# Mutations in a minibinder against a Clostridiaceae DUF3343 domain-containing protein

The target, a DUF3343 domain-containing protein from Clostridiaceae: MEEFYLLTFKNTHDAIGCEKLLKEKKLMLQIMPTPTSMTKSCGISIKVSKESIEEIKALINRNELSVKVIYLYIERQFTVINIDK

The starting minibinder: SYSKIALNAAKEYFKENGKDTSKLRNKRNQDFLVYIIEKIMIEYGPNFSEKEIEKELAEIEKRIGKSEELSDEDAEFILEGAAIFFRKIQ

Structure prediction before any mutation:
């Protein structure tokens, strides 16, 4: 079964900034339509691999990324991951 | 802000080209159109070429993950809208 993380955003500007920074750091990403169940989020989300998530959390904690929610996709379900700050 | 200006301009340009704008009532489609326009404007600024725009749109199309949340028809509509927008402002 596929396992990955999905980053959601407050607005399109934050999503664009995240995409740019992850590309500069050569981290794998894919632009994804935000699932309908994740309300009050920008319609653009970013799928990232599990191998990158610790680095991404560190970027968020340093305020280099503005991410609304991190979801873990596992066993065909999304669960919220706490961003410890 | 650019997002509202870009969206309104794209809607008007669609109408000028005889295109139905009903798919732009969907918030996700709006966000994708705005994303594409803003991304290209950030990368190339006001001095872009048609060849650069066509290349970037093709790359964006390849990077959009498949999901039930955005049909192939919606994605094609969004990419076409971006192309129309950039042709009009050149």
């Amino acid at each position: 079964m596929e396992e990955f993380y999905l980053l959601t955003f407050k607005n399109t500007h934050d999503a664009i900034g995240c995409e740019k920074l992850l590309k500069e750091k050569k981290l794998m990403l894919q632009i994804m339509p935000t699932p309908t169940s994740m309300t009050k989020s920008c319609g653009i989300s970013i799928k990232v691999s599990k191998e990158s998530i610790e680095e991404i959390k560190a970027l968020i904690n340093r305020n280099e990324l503005s991410v609304k929610v991190i979801y873990l996709y596992i066993e065909r379900q999304f669960t919220v991951i706490n961003i410890d700050k | 802000s650019y997002s509202k200006i870009a969206l309104n301009a794209a809607k008007e340009y669609f109408k000028e080209n005889g295109k139905d704008t009903s798919k732009l009532r969907n918030k996700r489609n709006q966000d994708f159109l705005v994303y594409i326009i803003e991304k290209i404007m950030i990368e190339y600024g006001p001095n872009f070429s048609e060849k650069e725009i066509e290349k970037e749109l093709a790359e964006i199309e390849k990077r959009i993950g498949k999901s039930e949340e955005l049909s192939d028809e919606d994605a094609e509509f969004i990419l076409e809208g971006a192309a129309i927008f950039f042709r009009k402002i050149q």

Every structure and binding outcome here comes from computation rather than experiment.

## Candidate 1: E69F

E69F is predicted to weaken binding. In a binder loop, Glu69 lies against target Pro35 and hydrogen-bonds to both the backbone and side chain of Thr36. Phenylalanine gives up those bonds for nonpolar contact with target Met32, Pro33, Pro35 and Phe78. The hydrogen bond from binder Arg28 to target Thr36 also disappears, as does the backbone bond from binder Gly65 to target Ile31. In this setting, the new packing apparently does not repay the polar losses. The starting design remains the parent sequence.

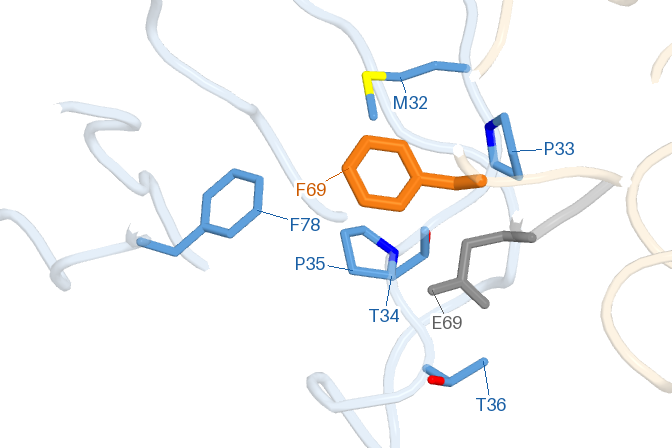
E69F beside target Met32, Pro33, Pro35, Thr36 and Phe78, with the old side chain in gray, the new one in orange and target residues in blue. Each close-up shows one of several predicted models, with close polar atoms joined by dashes; the text follows the consensus of the predictions, so the two can differ.

## Candidate 2: R63Q

The R63Q form of the binder is predicted to grip the target more tightly. Arg63, in the binder's fourth helix, holds a positive charge close to target Lys23. Neutral glutamine hydrogen-bonds to that lysine instead, and its backbone bonds to target Gln30. Exchanging a repulsion for a polar partnership is the likely source of the gain. R63Q enters the parent sequence.

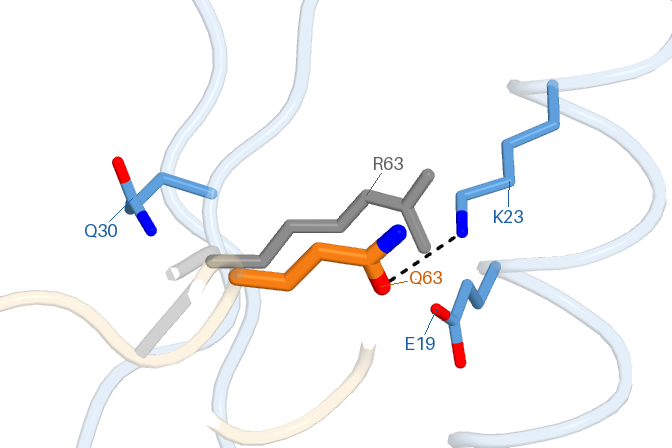
R63Q with target Glu19, Lys23 and Gln30.

## Candidate 3: F32L/E69F

The binder bearing F32L/E69F is expected to engage the target more tightly than the parent sequence does. In the third helix, Leu32 keeps phenylalanine's contacts with target Pro33 and Ile44 and adds Gly43. Phe69 again trades polar contact with target Thr36 for a hydrophobic patch, here Met32, Pro35 and Phe78.

The hydrogen bonds from binder Arg28 and Gly65 are lost as in candidate 1. This time, however, binder Ile60 meets target Ile31, while binder Gln63 rests against target Gln30 and bonds to the Ile31 backbone. The smaller leucine may let the binder settle differently along this strand, but Gln63 was also absent from candidate 1, so no single mutation can take the credit. Both mutations are carried forward.

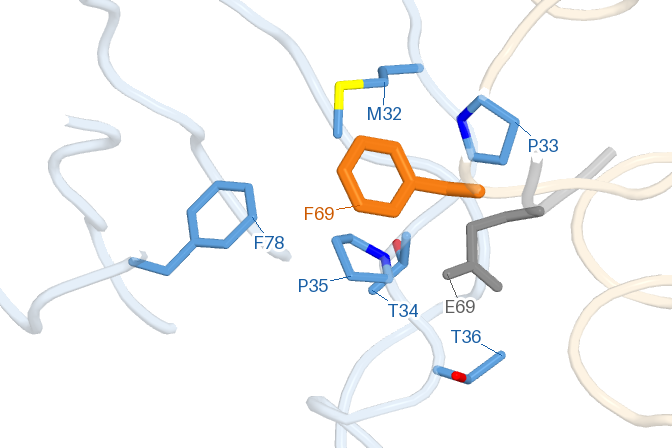
E69F within F32L/E69F, with target Met32, Pro33, Pro35, Thr36 and Phe78.

## Candidate 4: I64F

With I64F present, the binder's predicted hold on the target stays about the same. Ile64, in the fourth helix, touches target Ile31 and Pro33. The larger ring keeps Pro33 and reaches Ile44 in place of Ile31, which looks like an even exchange of hydrophobic contacts. The parent sequence keeps Ile64.

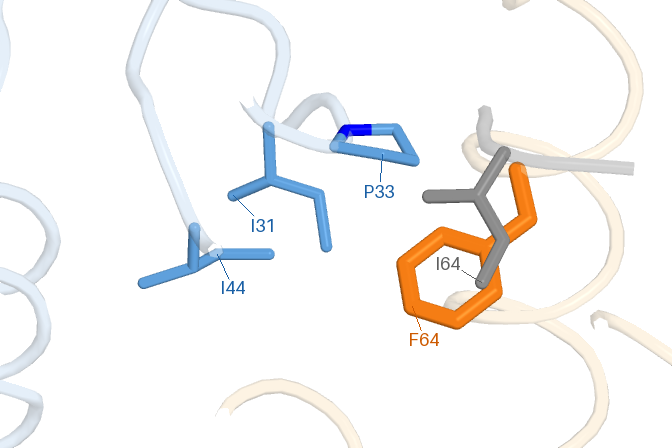
I64F with target Ile31, Pro33 and Ile44.

## Candidate 5: S3E

S3E has essentially no effect on predicted binding. Neither serine nor glutamate at this first-helix position makes lasting contact with the target, so the added charge has no evident partner. Binder Glu38 sits more closely against target Ile16, without apparent benefit. The mutation is not kept.

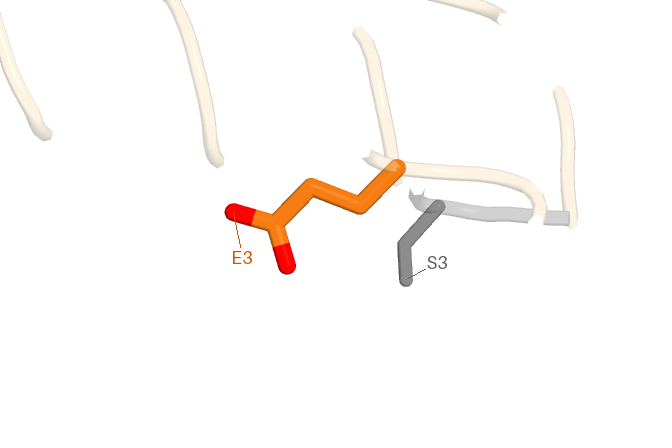
S3E, with no target residue near enough to be drawn.

## Candidate 6: F69M

The F69M form of the binder grips the target less tightly in the model. Methionine keeps target Pro35 and picks up Pro33, but loses Met32 and Phe78. Hydrophobicity alone therefore seems insufficient in this parent sequence: a broad, rigid ring probably spans the patch better than a slender, flexible chain. Phe69 stays.

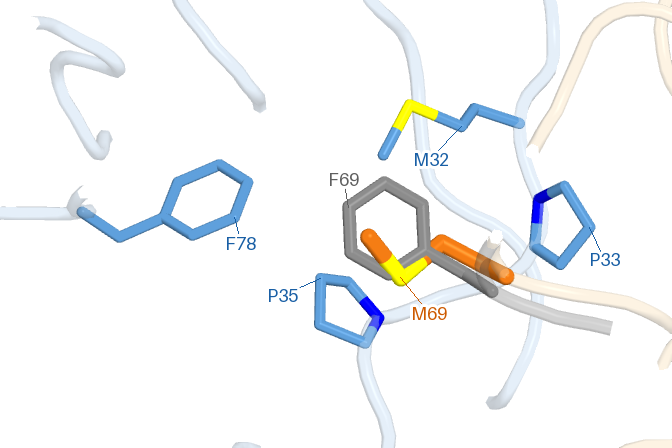
F69M with target Met32, Pro33, Pro35 and Phe78.

## Candidate 7: Y35H/E38L

The binder bearing Y35H/E38L is predicted to engage the target less tightly than the parent sequence does. Both positions lie in the third helix. Tyr35 covers target Ile16, Ile31 and Ile44 while hydrogen-bonding to Glu19. Histidine preserves that bond and most of the packing, but exchanges Ile31 for Ala15. Leu38 lies against target Ile16, where glutamate only grazed Thr12 and Ile16.

The smaller, more polar histidine may fill the space among the isoleucines less well, although this pair alone cannot separate the two effects. Neither mutation is kept.

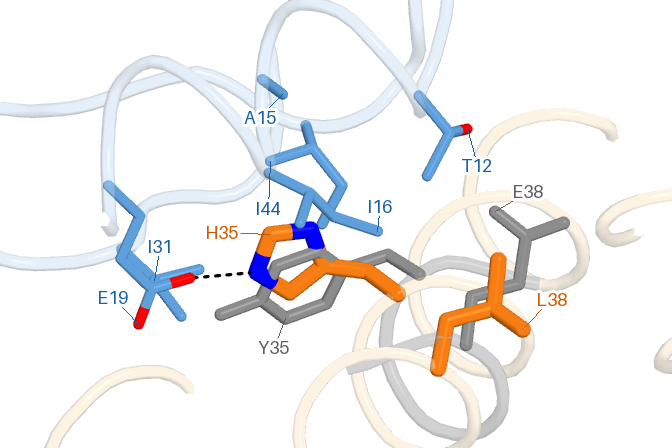
Y35H/E38L with target Thr12, Ala15, Ile16, Glu19, Ile31 and Ile44.

## Candidate 8: D31L/F69Y

With D31L/F69Y present, the predicted hold loosens sharply, and the binder cannot be placed reliably on the target. In the parent sequence, third-helix Asp31 sits against target Cys42 and Gly43 and hydrogen-bonds to the Gly43 backbone, a bond that leucine's side chain cannot make. Tyrosine adds a hydroxyl to the ring that faces target Met32, Pro35 and Phe78. Either change could be harmful, and there are no dependable new contacts to distinguish them. Both are dropped.

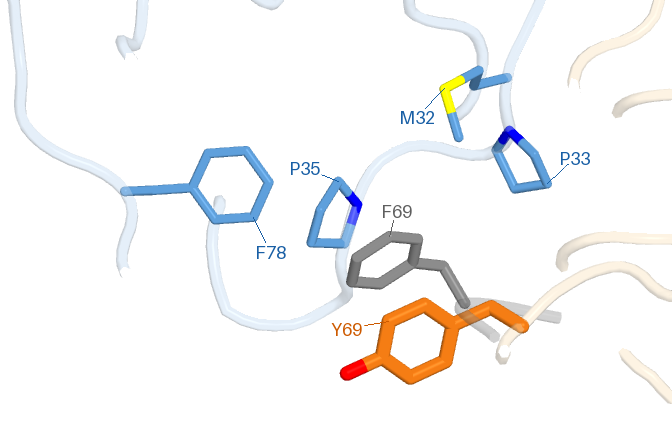
F69Y within D31L/F69Y, with target Met32, Pro33, Pro35 and Phe78.

## Candidate 9: E38R

E38R leaves predicted binding about where it was. Glu38 only skims target Thr12 and Ile16, whereas arginine hydrogen-bonds to Thr12 and lies against His13. A bond at the rim of an interface competes with water and restrains a flexible side chain, which may explain why it brings no clear gain. The parent sequence is unchanged.

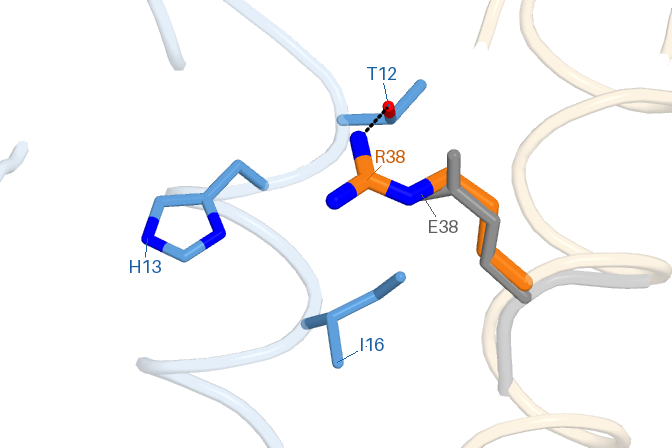
E38R with target Thr12, His13 and Ile16.

## Candidate 10: D31M

The D31M form of the binder is expected to grip the target far less tightly. Methionine still touches target Gly43, but loses the backbone hydrogen bond and the contact with Cys42. Binder Arg28 also lets go of target Thr34 and Gly43, and binder Ile60 leaves target Ile31. New contacts from binder Tyr35 and Gln63 do not compensate.

The short, polar aspartate probably anchors the helix to the target's loop. That reading also fits candidate 8, which puts another nonpolar residue here. Asp31 stays.

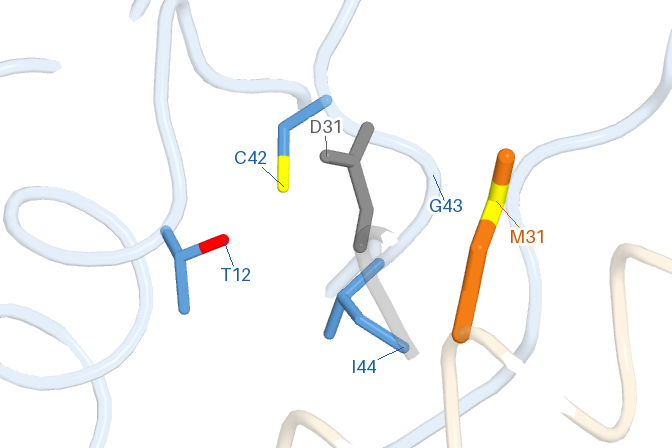
D31M with target Thr12, Cys42, Gly43 and Ile44.

## Candidate 11: E38Y/S67M

The binder bearing E38Y/S67M engages the target far less tightly than the parent sequence does, according to the prediction. Locally, both residues gain contact: Tyr38 rests on target Ile16, and Met67, in a binder loop, adds target Ile31 to serine's contact with Pro33.

Elsewhere, binder Lys39, Ile60 and Gln63 lose their packing against target Glu19, Ile31 and Gln30, respectively, and binder Glu68 approaches the like charge of target Glu2. The added bulk may displace the binder, though the responsible mutation is not isolated. Neither is kept.

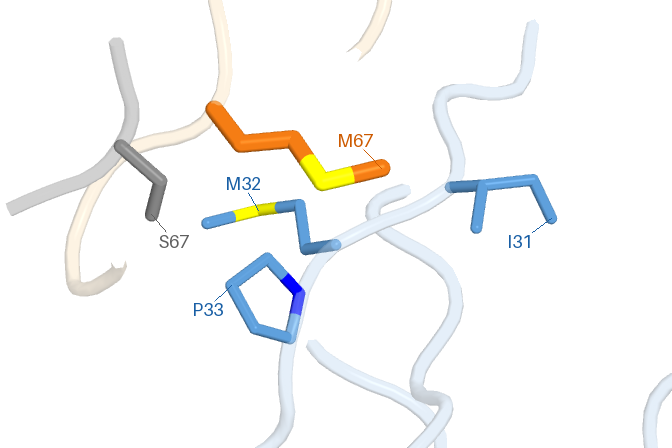
S67M within E38Y/S67M, with target Ile31, Met32 and Pro33.

## Candidate 12: E38L

Provided E38L is present, the binder's hold on the target is predicted to tighten. Leucine makes only glancing contact with target Ile16, so the contacts do not explain the gain. An uncharged, helix-favoring residue of moderate size may suit this edge better than either glutamate or arginine.

Because E38L helps alone on the same parent sequence, Y35H is the likely cause of the loss in candidate 7. E38L is carried forward.

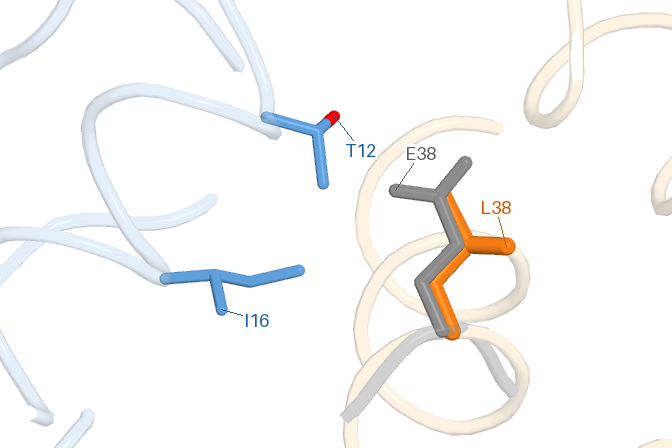
E38L with target Thr12 and Ile16.

## Candidate 13: A75Q

A75Q greatly weakens predicted binding. Position 75, in the fifth helix, has no persistent target contact with either residue. Yet binder Arg28 loses its bond to the target's Thr34 backbone and its contact with Gly43, and binder Asp31 parts from target Cys42. Binder Tyr35 gains target Ala15, and binder Gln63 gains a backbone bond to target Ile31. The larger side chain may disturb the binder's own packing and shift the third helix. Ala75 stays.

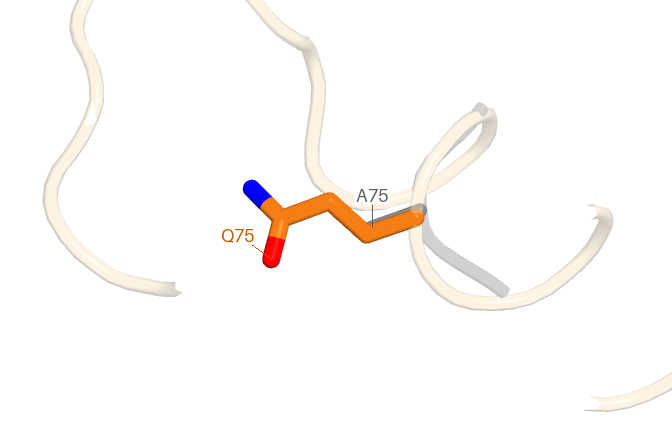
A75Q with the previous binder laid onto the new pose and no target residue near enough to be drawn.

## Candidate 14: K4E/A75Q

The K4E/A75Q form of the binder is predicted to grip the target far less tightly. Neither the first-helix position 4 nor position 75 steadily touches the target, before or after mutation, and a new contact between binder Val34 and target Thr12 does not explain the result. A75Q causes a large loss by itself, so the charge reversal offers no rescue and its own effect remains unknown. Both mutations are dropped.

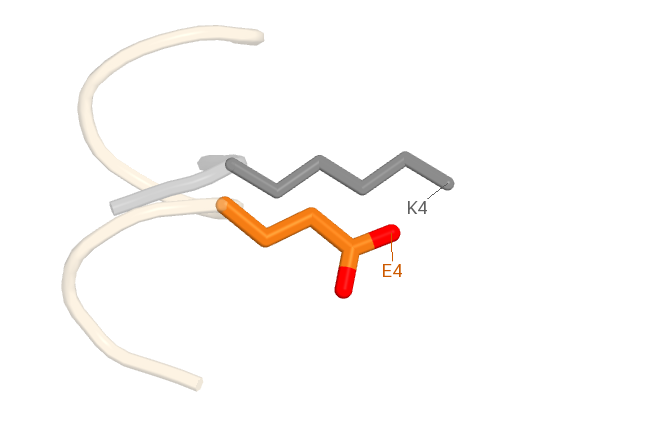
K4E within K4E/A75Q, with no target residue near enough to be drawn.

## Candidate 15: D20S/N47G

The binder bearing D20S/N47G is expected to engage the target much less tightly than the parent sequence does, and its position on the target becomes uncertain. Asp20 and Asn47 lie in binder loops without lasting target contacts. Both residue types often stabilize turns, and glycine adds flexibility, so a less well-defined fold is a possible cause. Neither mutation is kept.

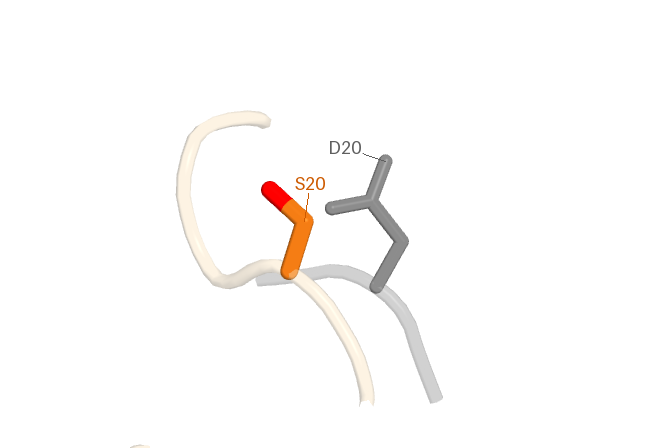
D20S within D20S/N47G, laid onto the parent sequence's pose, with no target residue near enough to be drawn.

## Candidate 16: E12K

With E12K present, the predicted hold loosens severely and no dependable binding arrangement emerges. Binder Glu12 sits in the first helix and makes no sustained target contact. Reversing its charge could upset electrostatics within the binder, but the interface contacts offer no explanation. Glu12 stays.

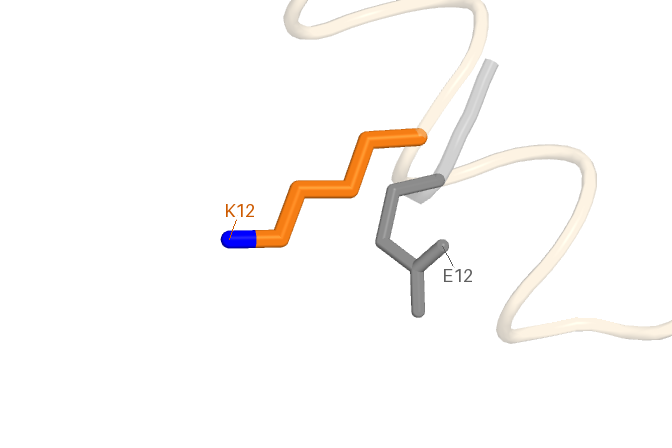
E12K laid onto the parent sequence's pose, with no target residue near enough to be drawn.

## Candidate 17: S3E

S3E, now on the parent sequence containing Leu38, again has no clear effect on predicted binding. Glutamate brushes target Thr12 and His13, where serine has no regular partner, but the contact seems too slight to matter. Ser3 stays.

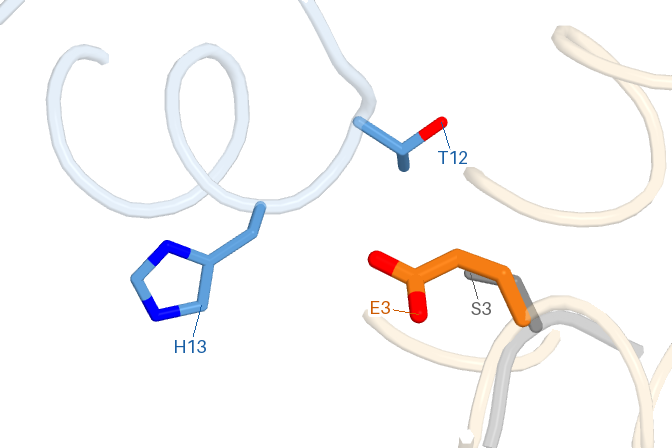
S3E with target Thr12 and His13.

## Candidate 18: N47G/I64F

The N47G/I64F form of the binder is predicted to grip the target far less tightly, with no trustworthy placement from which to read new contacts. Ile64 normally meets target Ile31 and Pro33, while Asn47 has no steady target partner. I64F was neutral on an earlier parent sequence, and N47G also appears in candidate 15. Suspicion therefore falls on the loop glycine, although it is never tested alone. Both mutations are dropped.

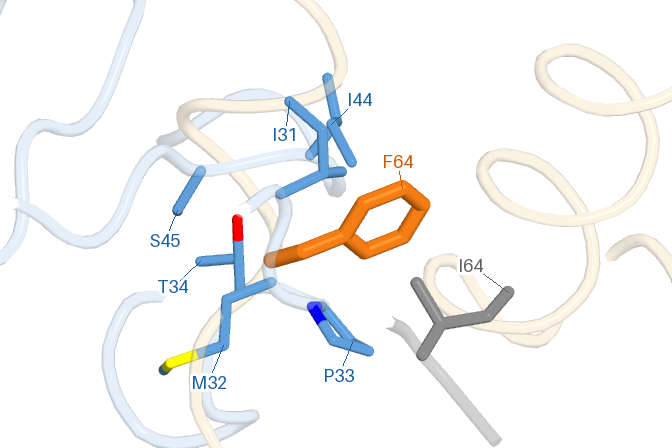
I64F within N47G/I64F, laid onto the parent sequence's pose, with target Ile31, Met32, Pro33, Thr34, Ile44 and Ser45.

## Candidate 19: S22K

The binder bearing S22K is expected to engage the target far less tightly than the parent sequence does, and the modelled complex is unreliable. Ser22, in the second helix, has no lasting target contact, so the interface does not account for the loss. A long, charged lysine may disrupt local structure that the small serine supports. Ser22 stays.

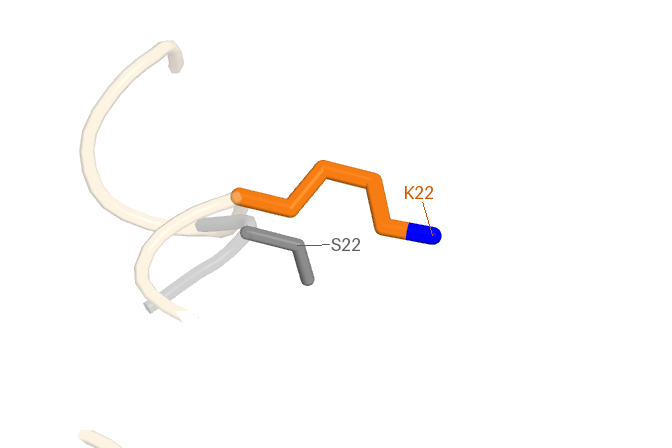
S22K laid onto the parent sequence's pose, with no target residue near enough to be drawn.

## The resulting design

The best design is candidate 12, which carries F32L/E38L/R63Q/E69F. It is predicted to bind far better than the starting design, and its interface is modelled with confidence.

Its sequence: SYSKIALNAAKEYFKENGKDTSKLRNKRNQDLLVYIILKIMIEYGPNFSEKEIEKELAEIEKQIGKSEFLSDEDAEFILEGAAIFFRKIQ

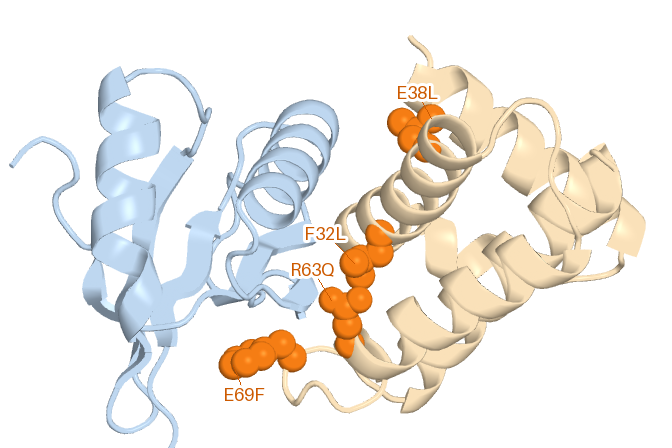
The whole final complex, with the target in pale blue, the binder in pale orange and the side chains that differ from the start as orange spheres.

## What this target wants from a binder

The predictions favor hydrophobic cover over the target's Ile31 to Pro35 stretch and neighboring Ile44. Binder Leu32, Ile64 and Leu70 gather around target Pro33, joined by the small Ser67. Binder Phe69 spans target Met32, Pro35 and Phe78 and outperforms methionine, but it is favored only in the company of Leu32 and Gln63. At binder position 35, the preference appears to be tyrosine, which combines packing against target Ile16, Ile31 and Ile44 with a hydrogen bond to Glu19.

Polar residues secure the edges in the model. Binder Asp31 bonds to the target's Gly43 backbone and is the best-supported anchor. Binder Arg28 bonds to the target's Thr34 backbone, Lys39 pairs with target Glu19, and Glu68 bonds to target Tyr73, though none of these three is mutated directly. Near target Lys23, neutral glutamine is preferred to arginine at binder position 63, and near target Ile16, leucine is the best residue tried at position 38.

The predictions argue against nonpolar replacements for binder Asp31 and against enlarging positions 38 and 67 together. They also favor retaining binder Glu12, Ser22, Ala75 and probably Asn47, since a residue that makes no steady contact with the target can still matter greatly to predicted binding.